The target is a carboxypeptidase-like regulatory domain-containing protein from Bacteroidota, or possibly one domain of it: MKISILLLCSFLFSGSGIYGQTRVVYGKILDEYLETVGFARIQSSDSTILTKTDLQGKFKIEIPLEETKLIISGLGYEWTTIELSKDCENLEIILLLSGTYDLMSFRKIDRLGKKRFKELTYIRSEAFKKGIFSNMEPCYKQEFVPIKPRLEKNRKERQNE

The starting design is a 77-residue minibinder: MVKSFEELAKDASKKDLSPSQMAKYVVKYLRKNVSELDFDQPLGEYIKFLIKINKDSPDAEKEIEELSDLLFDEVFR

This is the structural model for those sequences.
């Protein structure tokens, strides 16, 4: 009688846990000099680590179809949030290197950061022309993040430890 | 003025640090000597340096990955 009740609850729980189909997303991460980015973290929107890139900058993840936001991070690289299209299965990403900003104001840092962010389109086109990327156009959108929110996020994560 | 990643590696080697101790040492040194704005760049250079000098050693890849994870955890604890 106990075992039968537990088995019934297990079946009901398993059936109710399926919310939708998943998709496999492959990808490759380069820096702005088109060098591969190893050990970068690919995280879901709730910051769960899904996988890491290999030394060739490659990764593979399986995500729910409704998942549209990923966080990409690496030591020495700017944290990058991307928003995927629903049919995106090949993520070809450029990460910008973290800068050194000694004595610069946040306003100047962000002005330079916006300029570098606008160069991503050109950098992607170079990766495509060289045959390193397979697609000219990304199947995702990327957001520029100012320096002040990036510093506040880092402080909060240290304090939560 | 700030130690290079090679100098940090030498200091850690002289101290015979474990990977976990190394991550704590590097992060503690950088927090003391480098502004929060410039903190992340040398961490990236350190990992890239280790990958480069160990290019022909597949056994080192796992150790460098472990150190990278420990550095991430130490920075974002």
């Amino acid at each position: 009688m106990k075992i039968s009740i537990l088995l019934l609850c297990s079946f009901l729980f398993s059936g109710s846990g399926i919310y939708g189909q998943t998709r496999v997303v492959y990808g490759k991460i380069l820096d702005e000099y088109l060098e591969t980015v190893g050990f970068a973290r690919i995280q879901s929107s709730d910051s769960t680590i899904l996988t890491k890139t290999d030394l060739q900058g490659k990764f593979k993840i399986e995500i729910p179809l409704e998942e549209t936001k990923l966080i990409i991070s690496g030591l020495g690289y700017e944290w990058t949030t991307i928003e995927l299209s629903k049919d995106c299965e090949n993520l070809e990403i450029i990460l910008l290197l973290s800068g050194t900003y000694d004595l610069m104001s946040f306003r100047k840092i962000d002005r330079l950061g916006k300029k570098r962010f606008k160069e991503l389109t050109y950098i992607r086109s170079e990766a495509f022309k060289k045959g390193i990327f397979s697609n000219m156009e990304p199947c995702y959108k990327q957001e520029f993040v100012p320096i002040k929110p990036r510093l506040e996020k880092n402080r909060k994560e240290r304090q939560n430890e | 003025m700030v130690k290079s990643f090679e100098e940090l590696a030498k200091d850690a080697s002289k101290k015979d640090l474990s990977p976990s101790q190394m991550a704590k040492y590097v992060v503690k040194y950088l927090r003391k000597n480098v502004s929060e704005l410039d903190f992340d760049q040398p961490l990236g250079e350190y990992i890239k340096f280790l990958i480069k000098i160990n290019k022909d050693s597949p056994d080192a890849e796992k150790e460098i990955e472990e150190l990278s994870d420990l550095l991430f955890d130490e920075v974002f604890r």

The site spans strands, loops and a helix of the target. Its strands present Phe39, Arg41 and Lys52, mainly to the binder's fourth helix. Its loops offer Leu75, Gly76 and the stretch from Ser98 to Asp102 to the binder's third helix and the loop before it. The target's helix from Arg150 to Arg158 is rich in basic residues.

All structures and binding outcomes here are computed, not measured. Each round tries one replacement on the working design, the best so far.

## Round 1: position 77

Changing arginine 77 to alanine leaves predicted binding unchanged. The binder's terminal arginine rests against the target's Glu161 and hydrogen bonds to it through the backbone, whereas alanine only grazes the target's Glu157. The Glu161 contact appears dispensable, and the working design keeps its arginine.

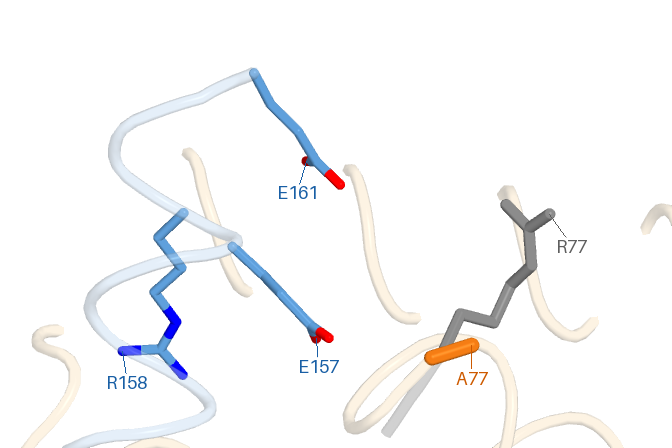
Arginine 77 to alanine near the target's Glu157, Arg158 and Glu161, with the old side chain in gray, the new one in orange and target residues in blue. Only one of the repeated predictions is pictured each time, with dashes for its possible hydrogen bonds; the description keeps to bonds found in a majority of the models.

## Round 2: position 43

With leucine 43 to valine, the design ranks about the same. Both side chains reach from the third helix to the target's Leu75. Elsewhere the binder's Phe72 picks up the target's Trp79, while its Leu37, Gln41 and Leu71 each give up some packing. A shorter hydrophobic side chain seems adequate, but with no gain, leucine stays.

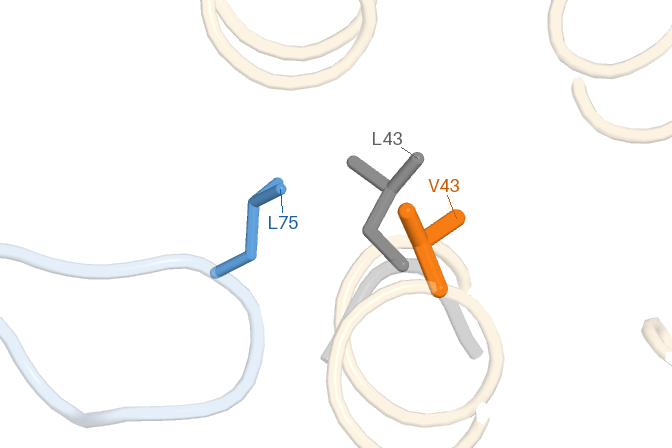
Leucine 43 to valine beside the target's Leu75.

## Round 3: position 41

Replacing glutamine 41 with asparagine makes no real difference to predicted binding. Glutamine, in the third helix, lies against the target's Ser98 and Thr100; the shorter amide instead hydrogen bonds to the Ser98 backbone. The binder's Asp40 gains a bond to the target's Tyr77 backbone, and its Phe76 leaves the target's Asn154. These exchanges may cancel, and glutamine is retained.

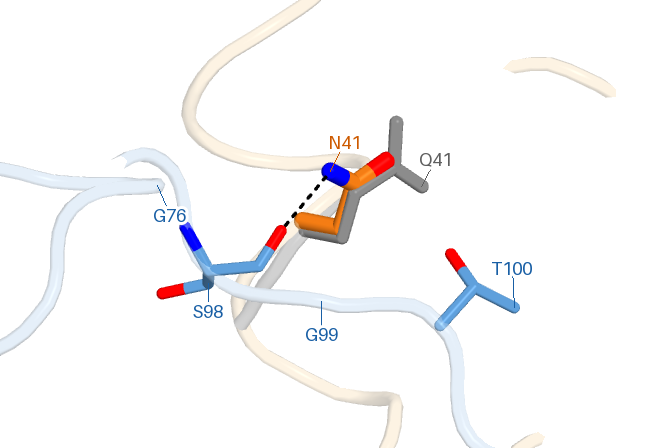
Glutamine 41 to asparagine, with the target's Gly76, Ser98, Gly99 and Thr100.

## Round 4: position 69

Aspartate 69 to alanine is predicted to weaken binding. From the fourth helix, the aspartate forms salt bridges with the target's Arg41 and Lys52. Alanine can make neither and merely brushes the target's Arg158 as the binder shifts. The binder's Asp40 also loses its hold on the target's Gly76, and Leu37 slips off the target's Phe106.

The carboxylate probably helps fix the binder's position, which would explain why distant contacts suffer without it. Asp69 stays.

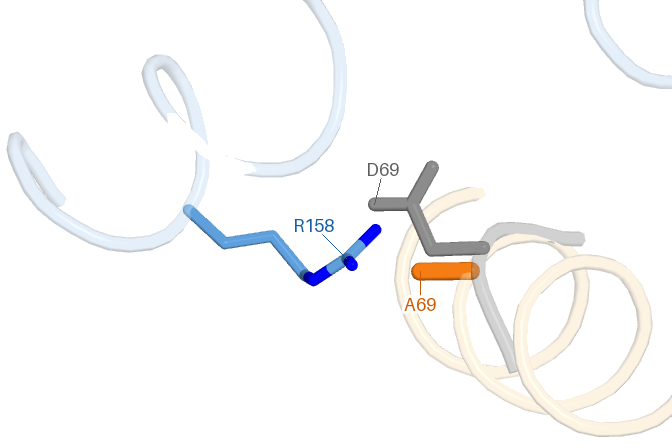
Aspartate 69 to alanine with the target's Arg158, the old binder laid onto the new pose.

## Round 5: position 37

Changing leucine 37 to aspartate gives a better predicted binder. This loop leucine packs against the target's Phe106, Ile109, Ile147 and Leu151. Aspartate keeps only Leu151 from that group, but forms salt bridges with the target's Arg155 and Arg158. Next door, the binder's Glu36 gives up Leu151 and its own bridge to Arg155 and settles against Arg158. The binder's Phe72 also gains the target's Trp79.

Trading hydrophobic packing for a charge is often costly. Here the likely explanation is that a carboxylate suits the nearby basic helix, although the neighboring rearrangements may contribute. Asp37 joins the working design.

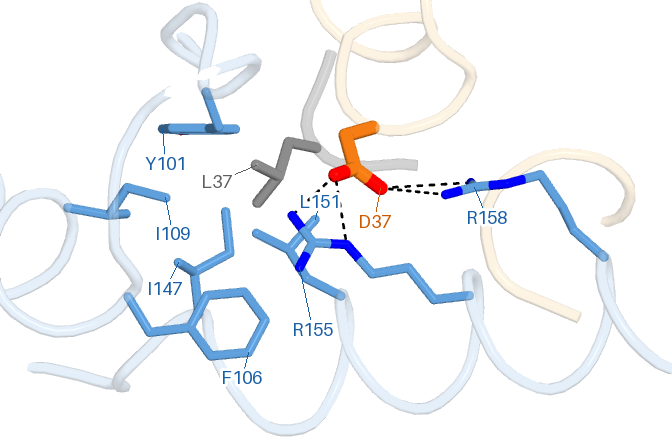
Leucine 37 to aspartate among the target's Phe106, Ile109, Ile147, Leu151, Arg155 and Arg158.

## Round 6: position 61

Predicted binding holds steady with glutamate 61 to aspartate. Glutamate, in the fourth helix, leans on the target's Leu55. Aspartate has the same charge but less reach, and only skims Leu55 and Phe39. That packing apparently adds little, and the replacement is set aside.

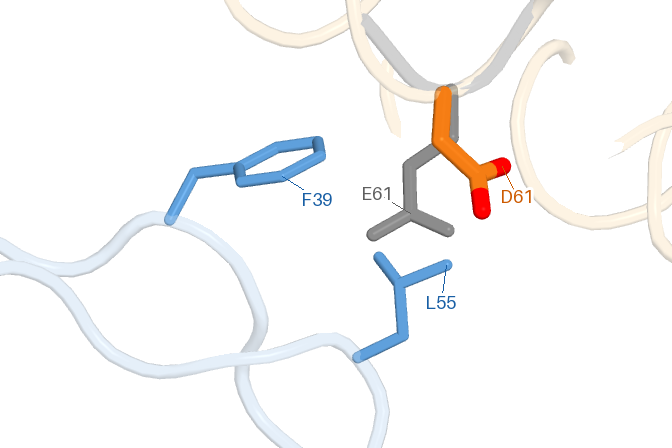
Glutamate 61 to aspartate near the target's Phe39 and Leu55.

## Round 7: position 40

Aspartate 40 to asparagine is predicted to strengthen binding. In the third helix, the aspartate packs against the target's Gly76 and Ser98, hydrogen bonding to Ser98 and to the Gly76 backbone. Asparagine preserves all this and adds a hydrogen bond to the backbone of the target's Tyr77.

The side chains are similar in shape, but an amide can donate hydrogen bonds as well as accept them, and it carries no charge to bury against a loop. Either property could help. A Tyr77 bond also appears in round 3 without a gain, so that bond may not be the whole explanation. Asn40 is carried forward alongside Asp37.

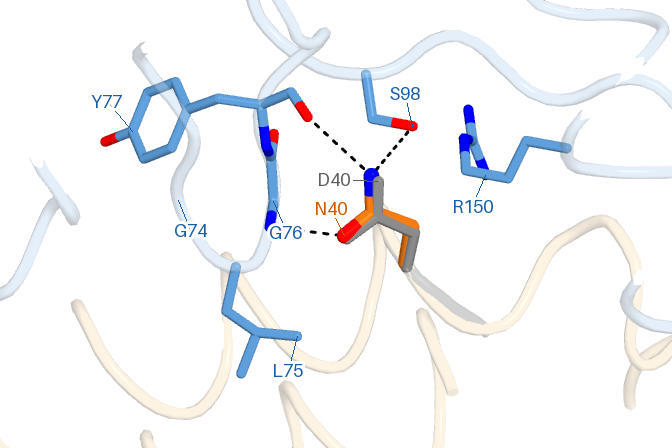
Aspartate 40 to asparagine, with target residues including Gly76, Tyr77 and Ser98.

## Round 8: position 43

With leucine 43 to glycine, predicted binding is much weaker. The packing against the target's Leu75 disappears, and the binder adopts a different pose, in which the glycine makes a backbone-to-backbone hydrogen bond with the target's Ser98.

Since valine is tolerated, leucine's exact shape is unlikely to be the issue. Glycine has no side chain to offer Leu75, and its flexibility may also unsettle the third helix. The working design keeps Leu43.

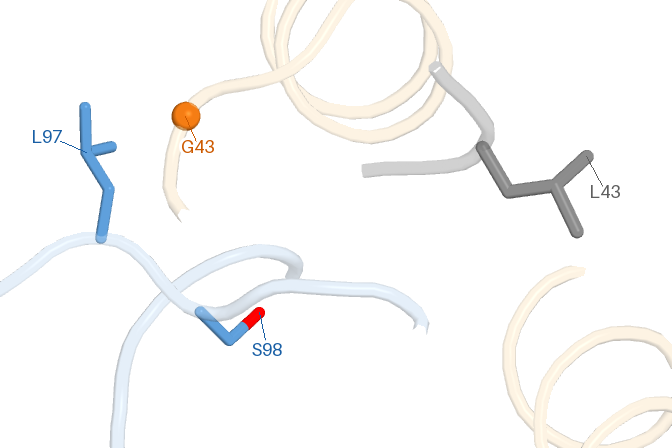
Leucine 43 to glycine with the target's Leu97 and Ser98, the old binder laid onto the new pose.

## Round 9: position 36

Glutamate 36 to proline ranks neither better nor worse. Both residues sit in the binder's loop and rest against the target's Arg158. Glu36 has had no salt bridge since Asp37 arrived, which may be why its charge is expendable. Proline is not adopted.

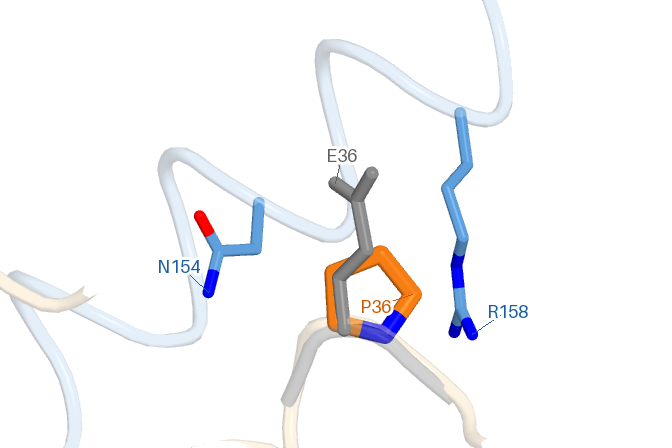
Glutamate 36 to proline near the target's Asn154 and Arg158.

## Round 10: position 41

Swapping glutamine 41 for histidine leaves predicted binding where it was. Histidine stays against the target's Ser98 and hydrogen bonds to its backbone, but lets go of Thr100. As with asparagine, the new bond brings no net benefit, suggesting that several polar side chains serve equally well here. Gln41 remains.

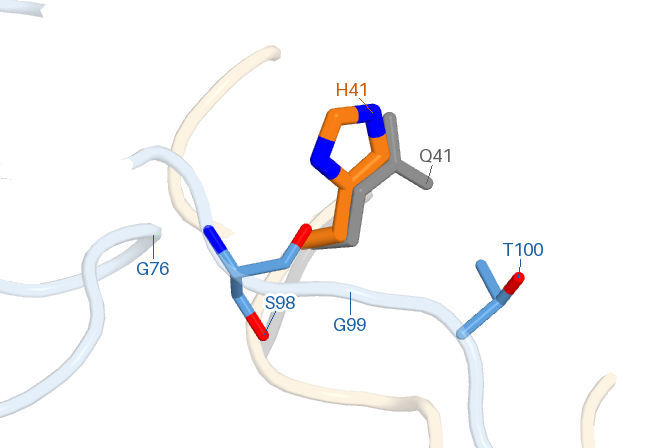
Glutamine 41 to histidine, with the target's Gly76, Ser98, Gly99 and Thr100.

## Round 11: position 64

Isoleucine 64 to valine yields an equally good predicted binder. This fourth-helix isoleucine packs against the target's Phe39 in the starting design, but by now it hardly reaches the ring, and the same is true of valine. There seems to be little contact to lose, and isoleucine is kept.

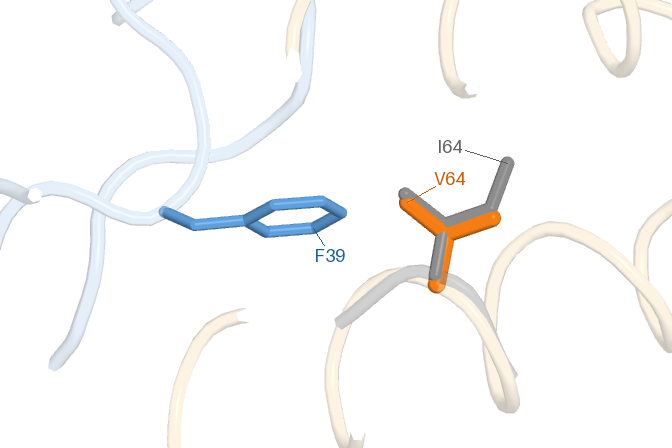
Isoleucine 64 to valine beside the target's Phe39.

## Round 12: position 77

After changing arginine 77 to histidine, predicted binding is essentially the same. In the current working design, the arginine forms a salt bridge with the target's Glu161. Histidine loses it and makes only glancing contact with the target's Lys153, Asn154 and Glu157. A bridge between chain ends, which tend to be mobile, may be worth little. Arginine stays.

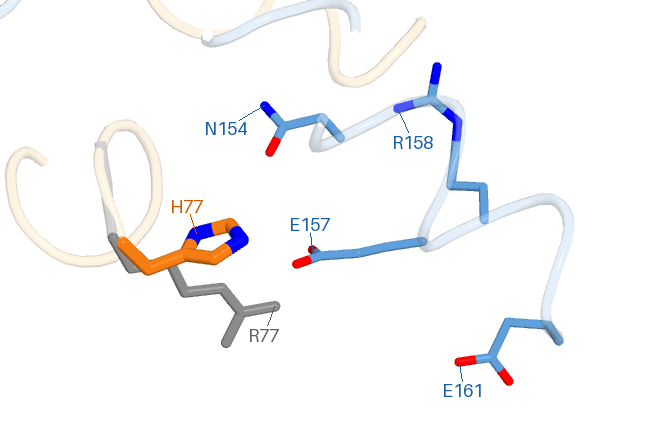
Arginine 77 to histidine near the target's Asn154, Glu157, Arg158 and Glu161.

## Round 13: position 77

Arginine 77 to lysine has no clear effect on predicted binding. Lysine keeps the positive charge but not the bridge to the target's Glu161, and its backbone hydrogen bonds to the target's Lys153 instead. Together with alanine and histidine, this points to a permissive position. The working design is unchanged.

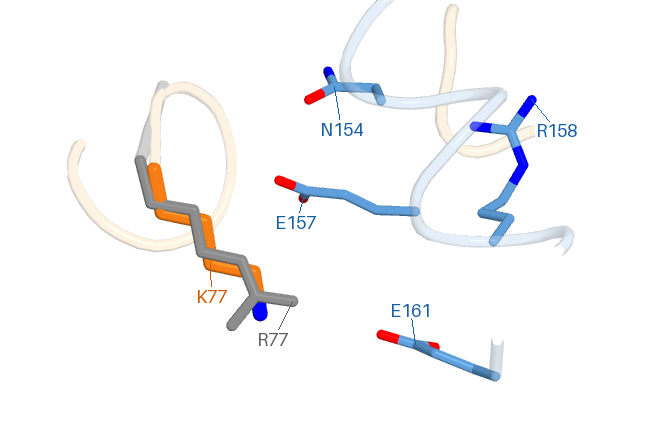
Arginine 77 to lysine near the target's Asn154, Glu157, Arg158 and Glu161.

## Round 14: position 74

The design ranks much as before with glutamate 74 to glutamine. Although it belongs to the fourth helix, this position makes no lasting contact with the target in either form. Removing its charge presumably disturbs nothing at the interface, and Glu74 is retained.

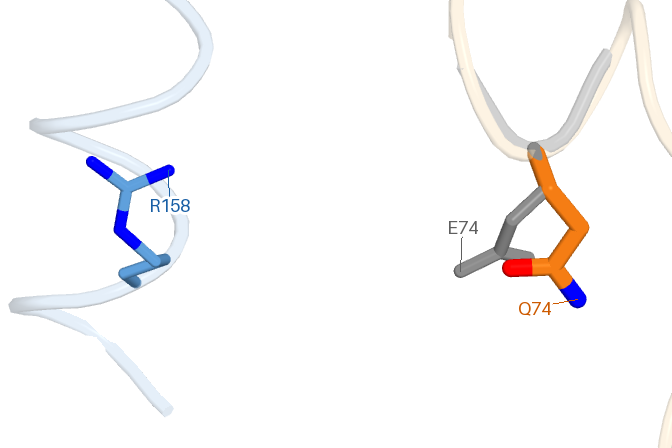
Glutamate 74 to glutamine, shown with the target's Arg158.

## Round 15: position 43

Leucine 43 to alanine leaves predicted binding about level. Like leucine, alanine packs against the target's Leu75. The binder's Phe76 now joins it there, while Gln41 loses its packing against the target's Ser98.

The contrast with glycine is instructive. A methyl group appears to be enough, perhaps because it maintains the Leu75 contact, because alanine favors a helix, or both. It offers no advantage, so leucine stays.

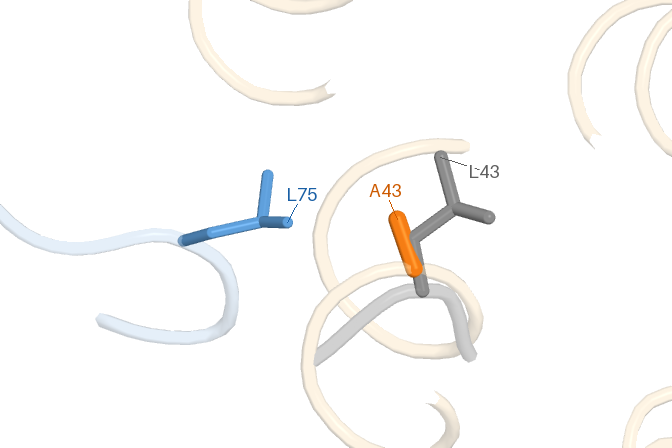
Leucine 43 to alanine beside the target's Leu75.

## Round 16: position 45

Replacing glutamate 45 with leucine neither improves nor reduces predicted binding. The third-helix glutamate just grazes the target's Leu97, and leucine finds no steady partner. Elsewhere the binder's Lys48 gains salt bridges with the target's Asp31 and Glu35, and Gln41 bonds to the target's Ser98 backbone. The contacts do not explain why these additions bring no gain. Glu45 is kept.

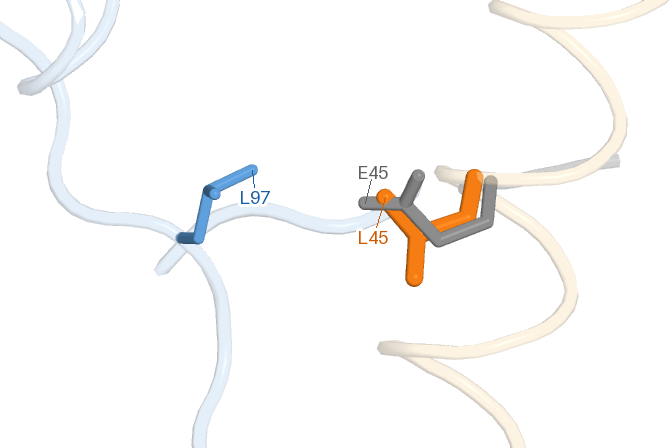
Glutamate 45 to leucine near the target's Leu97.

## Round 17: position 31

With arginine 31 to asparagine, predicted binding is unchanged. In the starting design, this second-helix arginine lies close to the target's Arg158, a potentially repulsive pairing. In the working design it has no persistent target contact, and neither does asparagine, so there is probably little repulsion left to relieve. Arg31 remains.

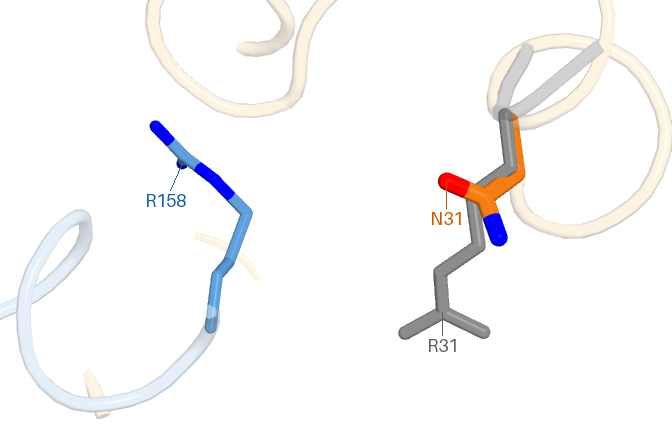
Arginine 31 to asparagine, shown with the target's Arg158.

## Round 18: position 65

Glutamate 65 to tyrosine ranks on a par with the working design. Both fourth-helix side chains pack against the target's Phe39 and Lys52, but tyrosine exchanges the salt bridge to Lys52 for a hydrogen bond. Packing plus a polar contact seems to suffice, perhaps because the binder's Asp69 also pairs with that lysine. The replacement is not carried forward.

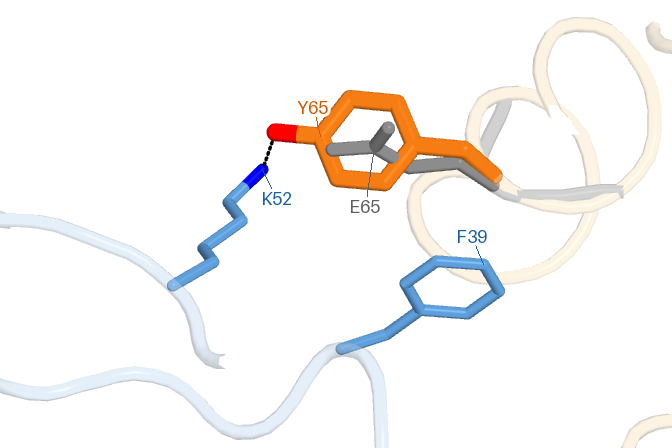
Glutamate 65 to tyrosine beside the target's Phe39 and Lys52.

## What the target wants

The best design carries leucine 37 to aspartate and aspartate 40 to asparagine. It is a far better predicted binder than the start, and its interface is modelled with confidence.

Its sequence is: MVKSFEELAKDASKKDLSPSQMAKYVVKYLRKNVSEDDFNQPLGEYIKFLIKINKDSPDAEKEIEELSDLLFDEVFR

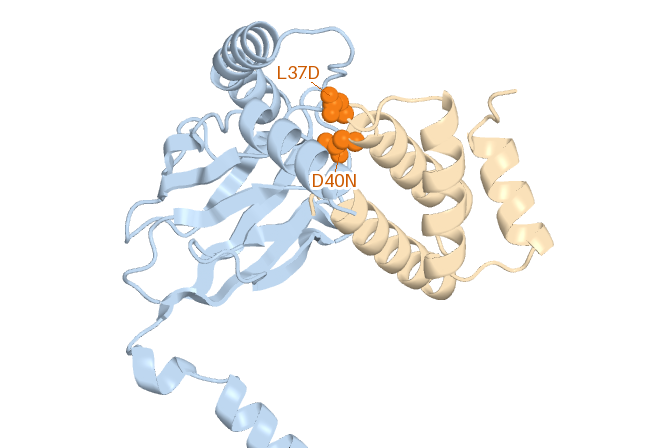
The final complex, with the target in pale blue, the binder in pale orange and the side chains that differ from the start as orange spheres.

The predictions favor acidic side chains at particular places facing the target's basic residues. Binder position 69 does well with a carboxylate for the target's Arg41 and Lys52. Position 37 prefers aspartate to leucine, and in the final model it bridges to the target's Arg155 while packing against Leu151. At position 40, which faces the target's Gly76, Tyr77 and Ser98, a neutral amide is favored over an acid. Position 43 needs only a modest hydrophobic side chain against the target's Leu75: leucine, valine and alanine all serve.

Other binder residues contribute contacts but are never replaced, so their importance is untested. Asp38 bonds to the backbone of the target's Tyr101 and Asp102, and Asp73 pairs with the target's Arg41. Ile51 covers the target's Phe39 and Leu55, while Leu71, Phe72, Val75 and Phe76 gather around the target's Leu75 and Trp79.

Binder positions 31, 36, 41, 45, 61, 64, 65, 74 and 77 accept the alternatives tried without a predicted benefit, even where a new hydrogen bond appears. What the predictions argue against is removing the carboxylate at position 69 or putting glycine at position 43, each of which moves the binder from its pose.